# Computational notebook: a nanobody against a helix-turn-helix protein

The target is a helix-turn-helix domain-containing protein from Enterobacterales.

Target sequence: MNREMMTLPEVARYIGVAPATLVRVLCNRGSLDGVPLPEAVDKAPPGRRHWLFHEVRQFRHALERARHQV

Starting nanobody, with both chains numbered sequentially as shown: QVQLVESGGGLVQPGGSLRLSCAASGSISSLNLVGWYRQAPGEQRESVASMDRAGITDYADSVKGRFTISRDNAKNTVALQMNSLKPEDTAVYYCHATKKREIYTVLYWGQGTQVTVSS

Here is the predicted structure of the unmutated complex.
Amino acid sequence: MNREMMTLPEVARYIGVAPATLVRVLCNRGSLDGVPLPEAVDKAPPGRRHWLFHEVRQFRHALERARHQV
Amino acid sequence: QVQLVESGGGLVQPGGSLRLSCAASGSISSLNLVGWYRQAPGEQRESVASMDRAGITDYADSVKGRFTISRDNAKNTVALQMNSLKPEDTAVYYCHATKKREIYTVLYWGQGTQVTVSS
Repeated sequence: MNREMMTLPEVARYIGVAPATLVRVLCNRGSLDGVPLPEAVDKAPPGRRHWLFHEVRQFRHALERARHQV
Repeated sequence: QVQLVESGGGLVQPGGSLRLSCAASGSISSLNLVGWYRQAPGEQRESVASMDRAGITDYADSVKGRFTISRDNAKNTVALQMNSLKPEDTAVYYCHATKKREIYTVLYWGQGTQVTVSS
């Protein structure tokens, strides 16, 4: 397990938002549409920080559910 | 698949120096980023120094001016020169590299080398 990660731009592309949206999420306590962004696995500058791919998949799933409750 | 093997760790007194080296099994020039992380007990791995394919470096604020990352593509190695070492630098140091894929990034880690700074 272990090696499949996403950087901030990759997360943005995967969930279908602009990278600037995710930068704002990081600055504003880590939630998008009421769904918290998963914690990064490392301490690094934002551009080199990594998220576990499977947690980002779960995050996208939660965002899709939030959108459909409208 | 890329394998990374670190060497050069050890025990050193405060103010001393160590040079870490990382040998890669695959071509280091094909990797998007190479670098060093460290991890003290009970903490997350922390980025210490990195270098991209263009040779652009970045350092953690806590090591700027004291640590220098370098790369030798002909020898397929990455090095970390650590000067003016402090007890706070005590950690396991990991050689690290990334390769971009279509939708995600693959991280490669070495097994780590212990650096202990103590009087």

Every structure and every binding outcome below is computed from a modelled interface, not measured at the bench.

## 1. Leu33 to Ile with Thr105 to Ala

The starting design serves as the baseline. Leu33, in CDR1, only grazes the target's Arg48. Thr105, in CDR3, does more: its backbone pairs with the backbone of Met5 and also hydrogen-bonds to Glu10, and its side chain adds another hydrogen bond to Glu10.

Predicted affinity for the Leu33 to Ile, Thr105 to Ala variant goes down. The baseline stays. The model gives no trustworthy placement for either new residue. Alanine cannot make the side-chain hydrogen bond to Glu10, which may contribute, but the two changes are not separated here.

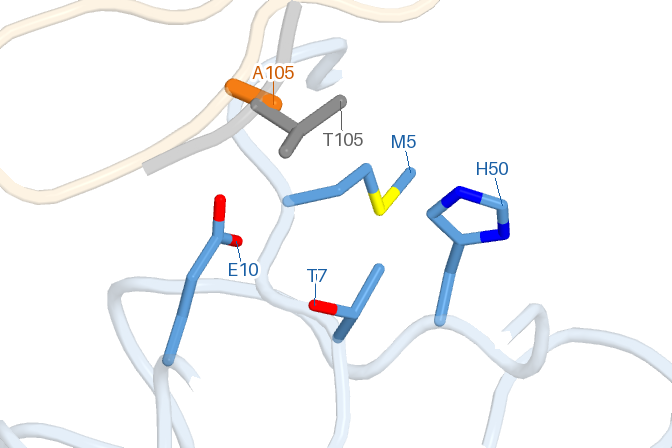
Close-up of Thr105 to Ala near target residues Met5, Thr7, Glu10 and His50, with the old side chain gray, the new one orange and the target blue. In every panel, a dashed line is a polar contact in that particular model; the text goes by what most predictions agree on, which may be fewer bonds.

## 2. Leu107 to Pro

Leu107 sits late in CDR3. In the baseline its backbone pairs with the backbone of the target's Arg3, while its side chain rests against Met5 and His50.

Introducing Leu107 to Pro into the binder is predicted to lower its affinity for the target by a large margin. The baseline stays. The binding mode is no longer modelled with confidence. Proline has no backbone N–H and is conformationally restricted, so it probably disturbs the pairing with Arg3.

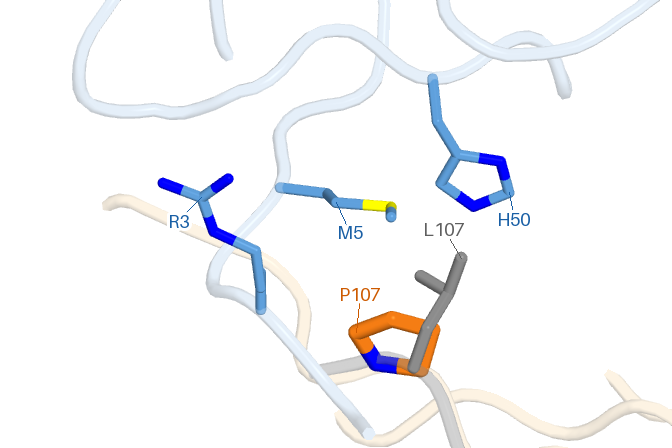
Close-up of Leu107 to Pro beside target residues Arg3, Met5 and His50.

## 3. Tyr104 to Phe with Leu107 to Phe

This mutant carries two changes in CDR3. Tyr104 hydrogen-bonds to the target's Glu4 and packs against Glu4, Met6 and Phe53. Leu107 again supplies the Arg3 backbone pairing and the contact with Met5 and His50.

The predicted outcome of Tyr104 to Phe with Leu107 to Phe is a large loss of binding to the target. The baseline stays. Neither phenylalanine has a reliable modelled position. Phenylalanine lacks tyrosine's hydroxyl and cannot replace the side-chain hydrogen bond to Glu4, a likely part of the cost, though the share of each change is unknown.

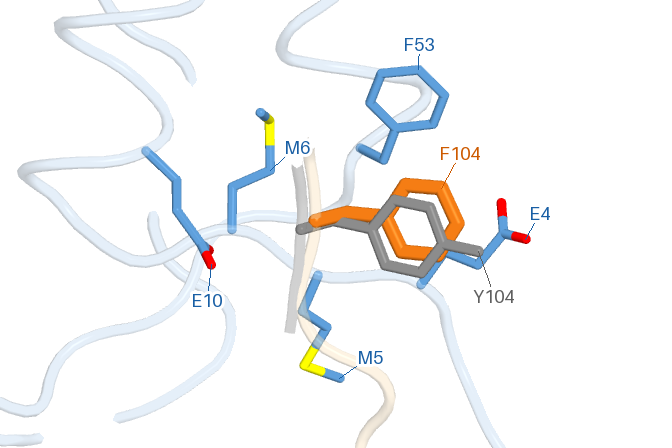
Close-up of Tyr104 to Phe with target residues Glu4, Met5, Met6, Glu10 and Phe53.

## 4. Tyr104 to Arg

The same CDR3 tyrosine is now changed alone. In the baseline it combines a hydrogen bond to Glu4 with packing on Glu4, Met6 and Phe53.

Predicted affinity for the Tyr104 to Arg variant goes down sharply. The baseline stays. No dependable contacts can be read from the model. Arginine's positive charge could in principle suit Glu4, but it has no aromatic ring to set against Met6 and Phe53, and that is the probable weakness.

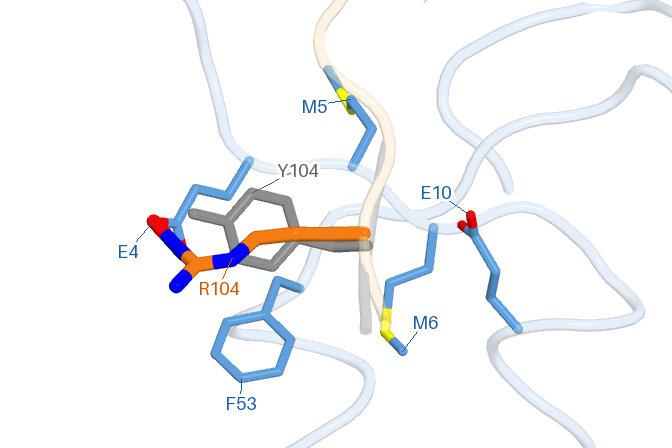
Close-up of Tyr104 to Arg with target residues Glu4, Met5, Met6, Glu10 and Phe53.

## 5. Leu33 to Thr with Asp58 to Trp

Leu33 in CDR1 makes only slight contact with Arg48. Asp58, in CDR2, packs on that same arginine and forms a salt bridge with it.

Introducing Leu33 to Thr and Asp58 to Trp into the binder is predicted to raise its affinity for the target. This mutant becomes the baseline. Thr33 finds no lasting partner, while Trp58 lies against Pro45 and Arg48. The salt bridge is gone, and Ser47 of the binder no longer packs on Ala44. The large aromatic surface of tryptophan plausibly repays those losses, although the two changes arrive together.

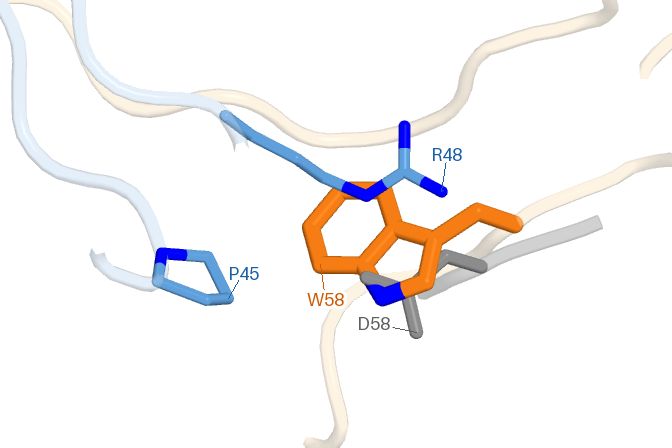
Close-up of Asp58 to Trp beside target residues Pro45 and Arg48.

## 6. Lys100 to Leu

Lys100 is in CDR3, near the target's Glu10, and touches it only lightly in the baseline.

The predicted outcome of Lys100 to Leu is a large loss of binding to the target. The baseline stays. The mutant's pose is too uncertain to interpret. Leucine removes a positive charge close to an acidic residue, which is a reasonable suspect, yet so light a contact does not by itself explain so large a drop.

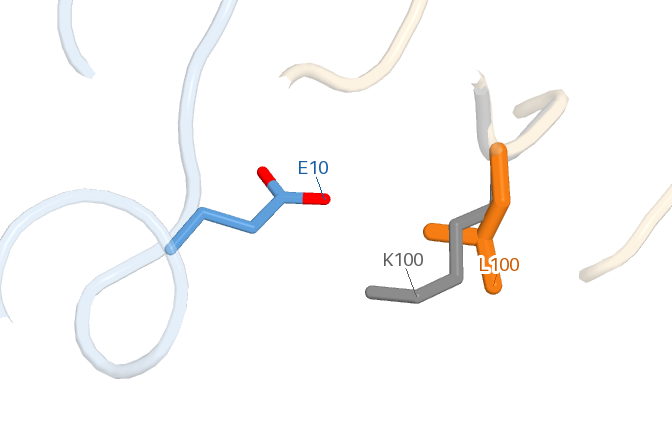
Close-up of Lys100 to Leu beside target residue Glu10.

## 7. Lys100 to Asn, Tyr104 to Ile and Leu107 to Gly

Three CDR3 positions change at once. Lys100 lies near Glu10, Tyr104 hydrogen-bonds to Glu4 and packs on Glu4 and Phe53, and Leu107 pairs with the Arg3 backbone while covering Met5 and His50.

Predicted affinity for the Lys100 to Asn, Tyr104 to Ile, Leu107 to Gly variant goes down by a wide margin. The baseline stays. None of the three replacements is placed convincingly. Together they remove a charge, a polar aromatic ring and a greasy side chain, so a loss is unsurprising, but it cannot be divided among them.

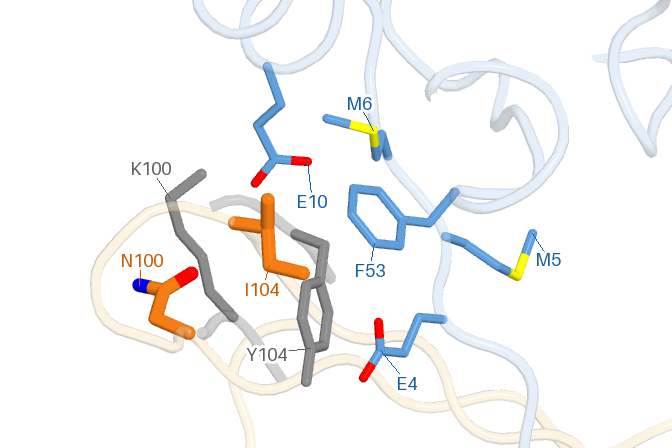
Close-up of Tyr104 to Ile and Lys100 to Asn with target residues Glu4, Met5, Met6, Glu10 and Phe53.

## 8. Tyr104 to His

Tyr104 changes alone once more. Its contacts in the baseline are the hydrogen bond to Glu4 and packing on Glu4 and Phe53.

Introducing Tyr104 to His into the binder is predicted to raise its affinity for the target. This mutant becomes the baseline. His104 keeps the hydrogen bond to Glu4 and packs on Glu4, Met6 and Phe53. Nearby, Ile103 gains contact with Tyr14, the Thr105 backbone gains a hydrogen bond to Glu10, and Tyr108 shifts its packing from Arg3 to Asn2. Histidine is both aromatic and polar, which likely suits a site offering an acid beside greasy side chains.

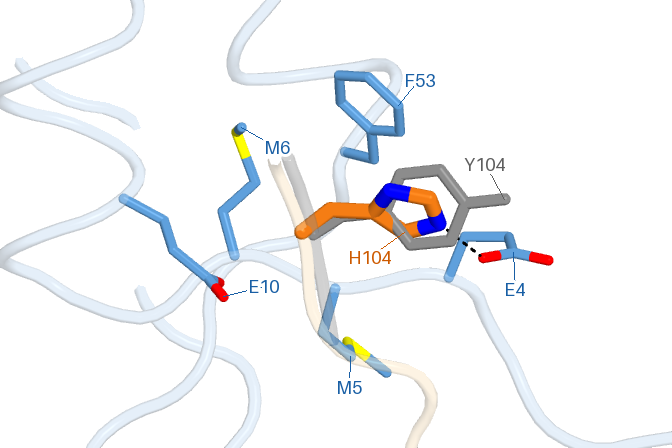
Close-up of Tyr104 to His with target residues Glu4, Met5, Met6, Glu10 and Phe53.

## 9. Ser50 to Pro

Ser50, in CDR2, hydrogen-bonds to the target's Arg48 in the baseline.

The predicted outcome of Ser50 to Pro is a large loss of binding to the target. The baseline stays. The model offers no firm view of the new interface. Proline's side chain cannot form the hydrogen bond that serine makes to Arg48, which may be part of the reason.

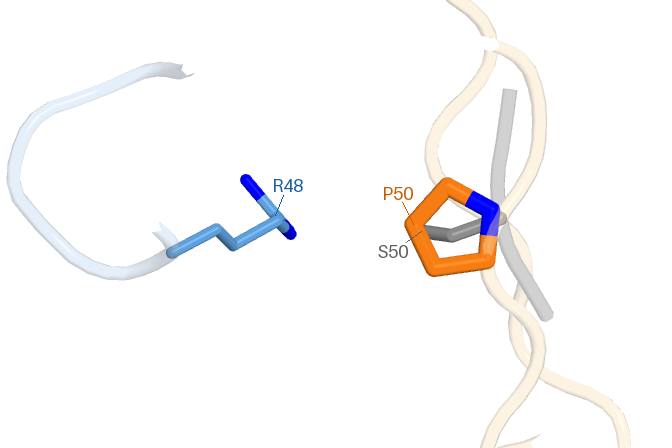
Close-up of Ser50 to Pro beside target residue Arg48.

## 10. Leu107 to Ile

In the baseline, Leu107 pairs backbone to backbone with Arg3 and packs on Met5. The replacement is equally greasy and has the same number of atoms, but branches closer to the backbone.

Predicted affinity for the Leu107 to Ile variant goes down, and by a lot. The baseline stays. The new side chain cannot be located with confidence. Polarity and size do not account for the result; the different side-chain shape may matter, but the contacts do not show how.

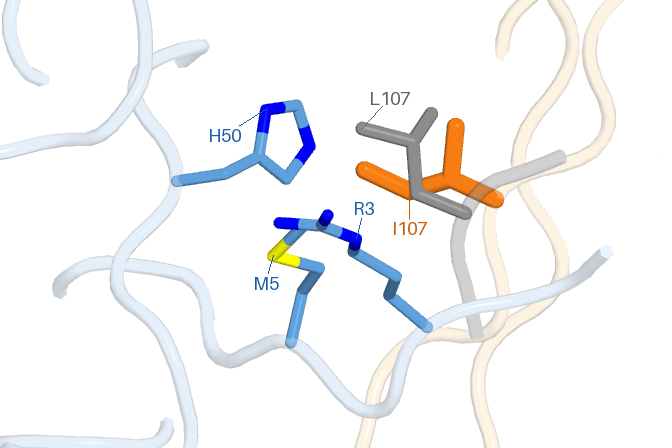
Close-up of Leu107 to Ile beside target residues Arg3, Met5 and His50.

## 11. Trp58 to Asp, His104 to Tyr and Leu107 to Phe

Two of these changes restore residues of the starting design. Trp58 packs on Pro45 and Arg48; His104 hydrogen-bonds to Glu4 and packs on Glu4, Met6 and Phe53; Leu107 pairs with Arg3 and packs on Met5.

Introducing Trp58 to Asp, His104 to Tyr and Leu107 to Phe into the binder is predicted to lower its affinity for the target greatly. The baseline stays. No clear pose emerges. Asp58 and Tyr104 are both workable in the starting design, so Leu107 to Phe is a natural suspect, but this mutant does not isolate it.

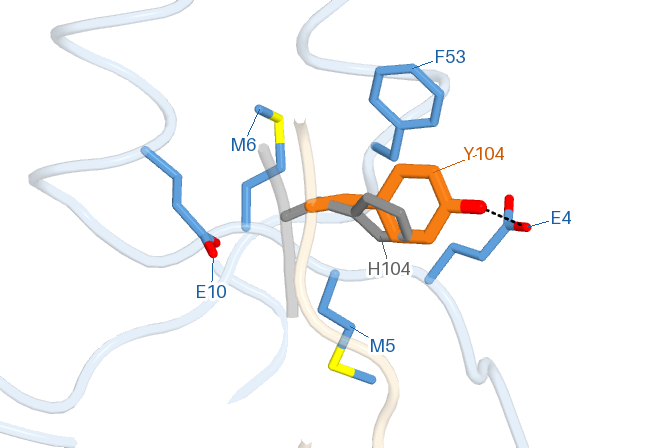
Close-up of His104 to Tyr with target residues Glu4, Met5, Met6, Glu10 and Phe53.

## 12. Thr33 to Asp, Ser50 to Pro and Ile56 to Arg

Thr33 in CDR1 and Ile56 in CDR2 have no stable target contacts in the baseline. Ser50 hydrogen-bonds to Arg48.

The predicted outcome of Thr33 to Asp, Ser50 to Pro and Ile56 to Arg is a gain in binding to the target. This mutant becomes the baseline. Asp33 forms a salt bridge with Arg48 and Pro50 packs on it, while Arg56 remains without a steady partner. Framework contacts with Val41, Lys43 and Ala44 increase, while Trp58 loses Pro45 and Tyr108 loses Asn2. The new acid–arginine pairing probably helps, and may offset the serine hydrogen bond, but credit belongs to the set.

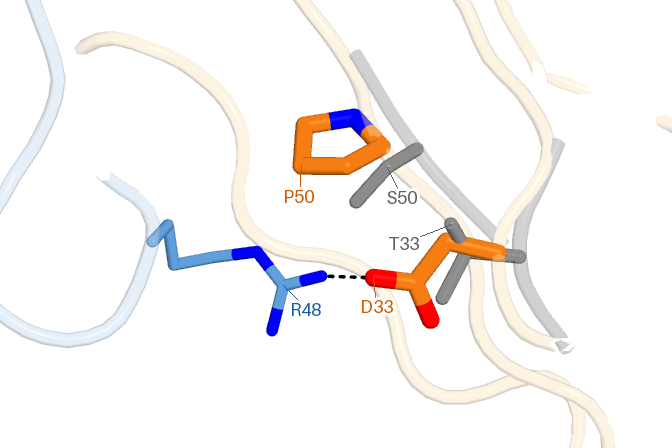
Close-up of Ser50 to Pro and Thr33 to Asp beside target residue Arg48.

## 13. Asp33 to Asn, Thr105 to Asn and Leu107 to Phe

Asp33 holds the salt bridge with Arg48. Thr105 makes its backbone pairing with Met5 and its backbone and side-chain hydrogen bonds to Glu10. Leu107 pairs with Arg3 and packs on Met5 and His50.

Predicted affinity for the Asp33 to Asn, Thr105 to Asn, Leu107 to Phe variant goes down heavily. The baseline stays. The modelled arrangement is not reliable at any of the three positions. Asparagine is neutral and cannot keep a salt bridge with Arg48, one likely cost among changes that remain entangled.

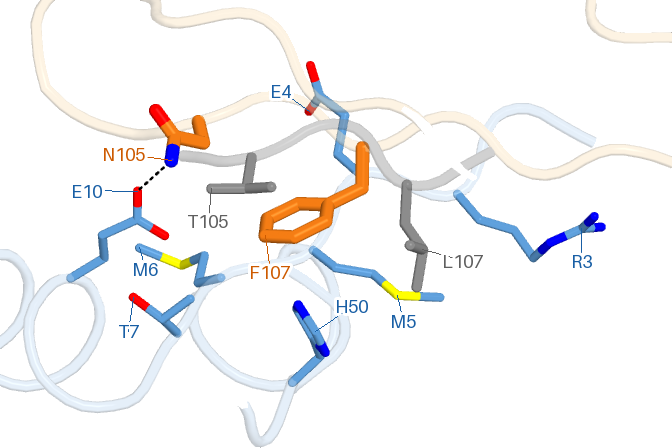
Close-up of Leu107 to Phe and Thr105 to Asn with target residues Arg3, Glu4, Met5, Met6, Thr7, Glu10 and His50.

## 14. Pro50 to Ser with Trp58 to Asp

Both residues sit in CDR2, and both pack on the target's Arg48 in the baseline.

Introducing Pro50 to Ser and Trp58 to Asp into the binder is predicted to lower its affinity for the target. The baseline stays. Here the contacts are readable: Ser50 and Asp58 still pack on Arg48, and Asp58 forms a salt bridge with it, but Asp33 loses its own. The charge pairing seems merely to move from one acid to another, while tryptophan's aromatic surface disappears.

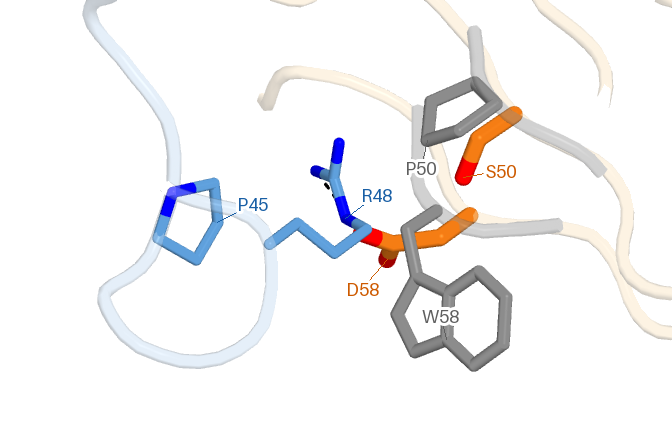
Close-up of Trp58 to Asp and Pro50 to Ser beside target residues Pro45 and Arg48.

## 15. Leu107 to Trp

Leu107 keeps its familiar role in the baseline: backbone pairing with Arg3, side chain against Met5 and His50.

The predicted outcome of Leu107 to Trp is a large loss of binding to the target. The baseline stays. The model cannot settle the tryptophan into a credible position. Its side chain is much larger than leucine's, so crowding is a plausible cause.

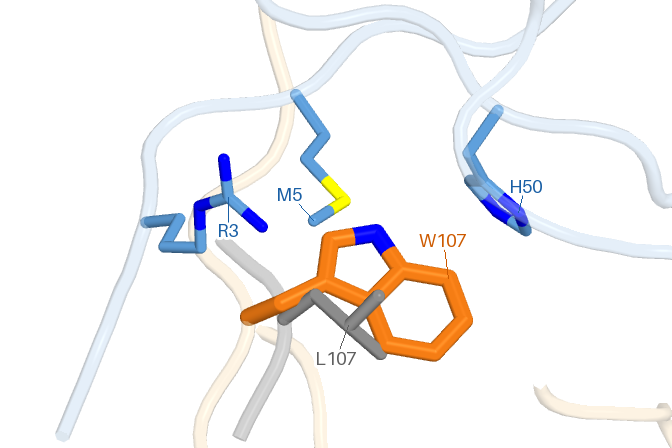
Close-up of Leu107 to Trp beside target residues Arg3, Met5 and His50.

## 16. His104 to Phe with Tyr108 to Asp

His104 hydrogen-bonds to Glu4 and packs on Glu4, Met6 and Phe53. Tyr108, at the end of the CDR3 contact stretch, packs on Arg3.

Predicted affinity for the His104 to Phe, Tyr108 to Asp variant goes down steeply. The baseline stays. Neither new side chain has a confident set of contacts. Phenylalanine keeps an aromatic ring but cannot hydrogen-bond to Glu4 through its side chain, a likely contributor; the effect of Asp108 is not isolated.

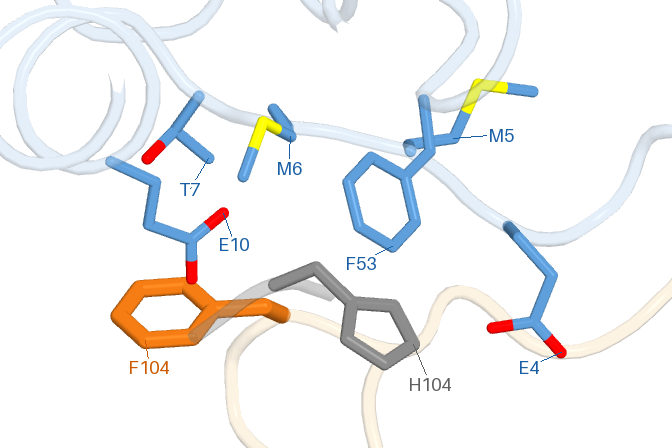
Close-up of His104 to Phe, laid onto the earlier design's pose, with target residues Glu4, Met5, Met6, Thr7, Glu10 and Phe53.

## The best design

The mutant from entry 12 is the overall best, with a predicted affinity far above that of the starting design. It carries Asp33, Pro50, Arg56, Trp58 and His104.

Final sequence: QVQLVESGGGLVQPGGSLRLSCAASGSISSLNDVGWYRQAPGEQRESVAPMDRAGRTWYADSVKGRFTISRDNAKNTVALQMNSLKPEDTAVYYCHATKKREIHTVLYWGQGTQVTVSS

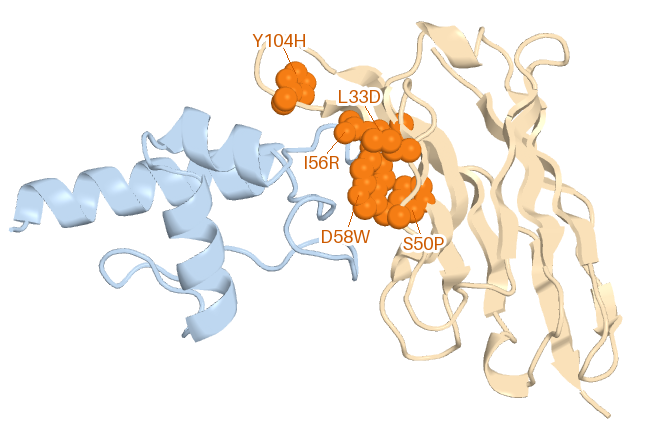
The whole final complex, with the target pale blue, the binder pale orange and the side chains that differ from the start shown as orange spheres.

## What this target wants from a binder

The predictions favor a CDR3 that lies along Arg3 to Met6 and reaches Glu10, Tyr14 and Phe53. Position 104 needs a side chain both aromatic and polar: histidine does best, tyrosine is workable, and arginine fails alone. Phenylalanine and isoleucine appear only in losing combinations, so their own costs are less certain.

Position 107 favors leucine. Proline, isoleucine and tryptophan each fail alone; phenylalanine and glycine fail only alongside other changes. At 105, threonine is the safe choice, since its side chain and backbone both serve Glu10, though alanine and asparagine were never tested alone. At 100, keep lysine near Glu10: leucine is strongly disfavored, and the final model shows a lysine–glutamate salt bridge.

Around Arg48, the predictions favor tryptophan at 58 together with an acid at 33, aromatic surface plus opposite charge. Proline at 50 depends on context: it fails alone but belongs to the best design when Asp33 and Arg56 accompany it. Arg56 itself shows no steady contact, so its value remains unclear.

The framework also contributes, with Tyr37, Gln44, Arg45, Glu46 and Ser47 meeting the target's loop from Ala40 to Ala44. None of these was changed, so keeping them is a caution rather than a tested rule. Above all, avoid trading away the polar group at 104, the leucine at 107 or the positive charge at 100.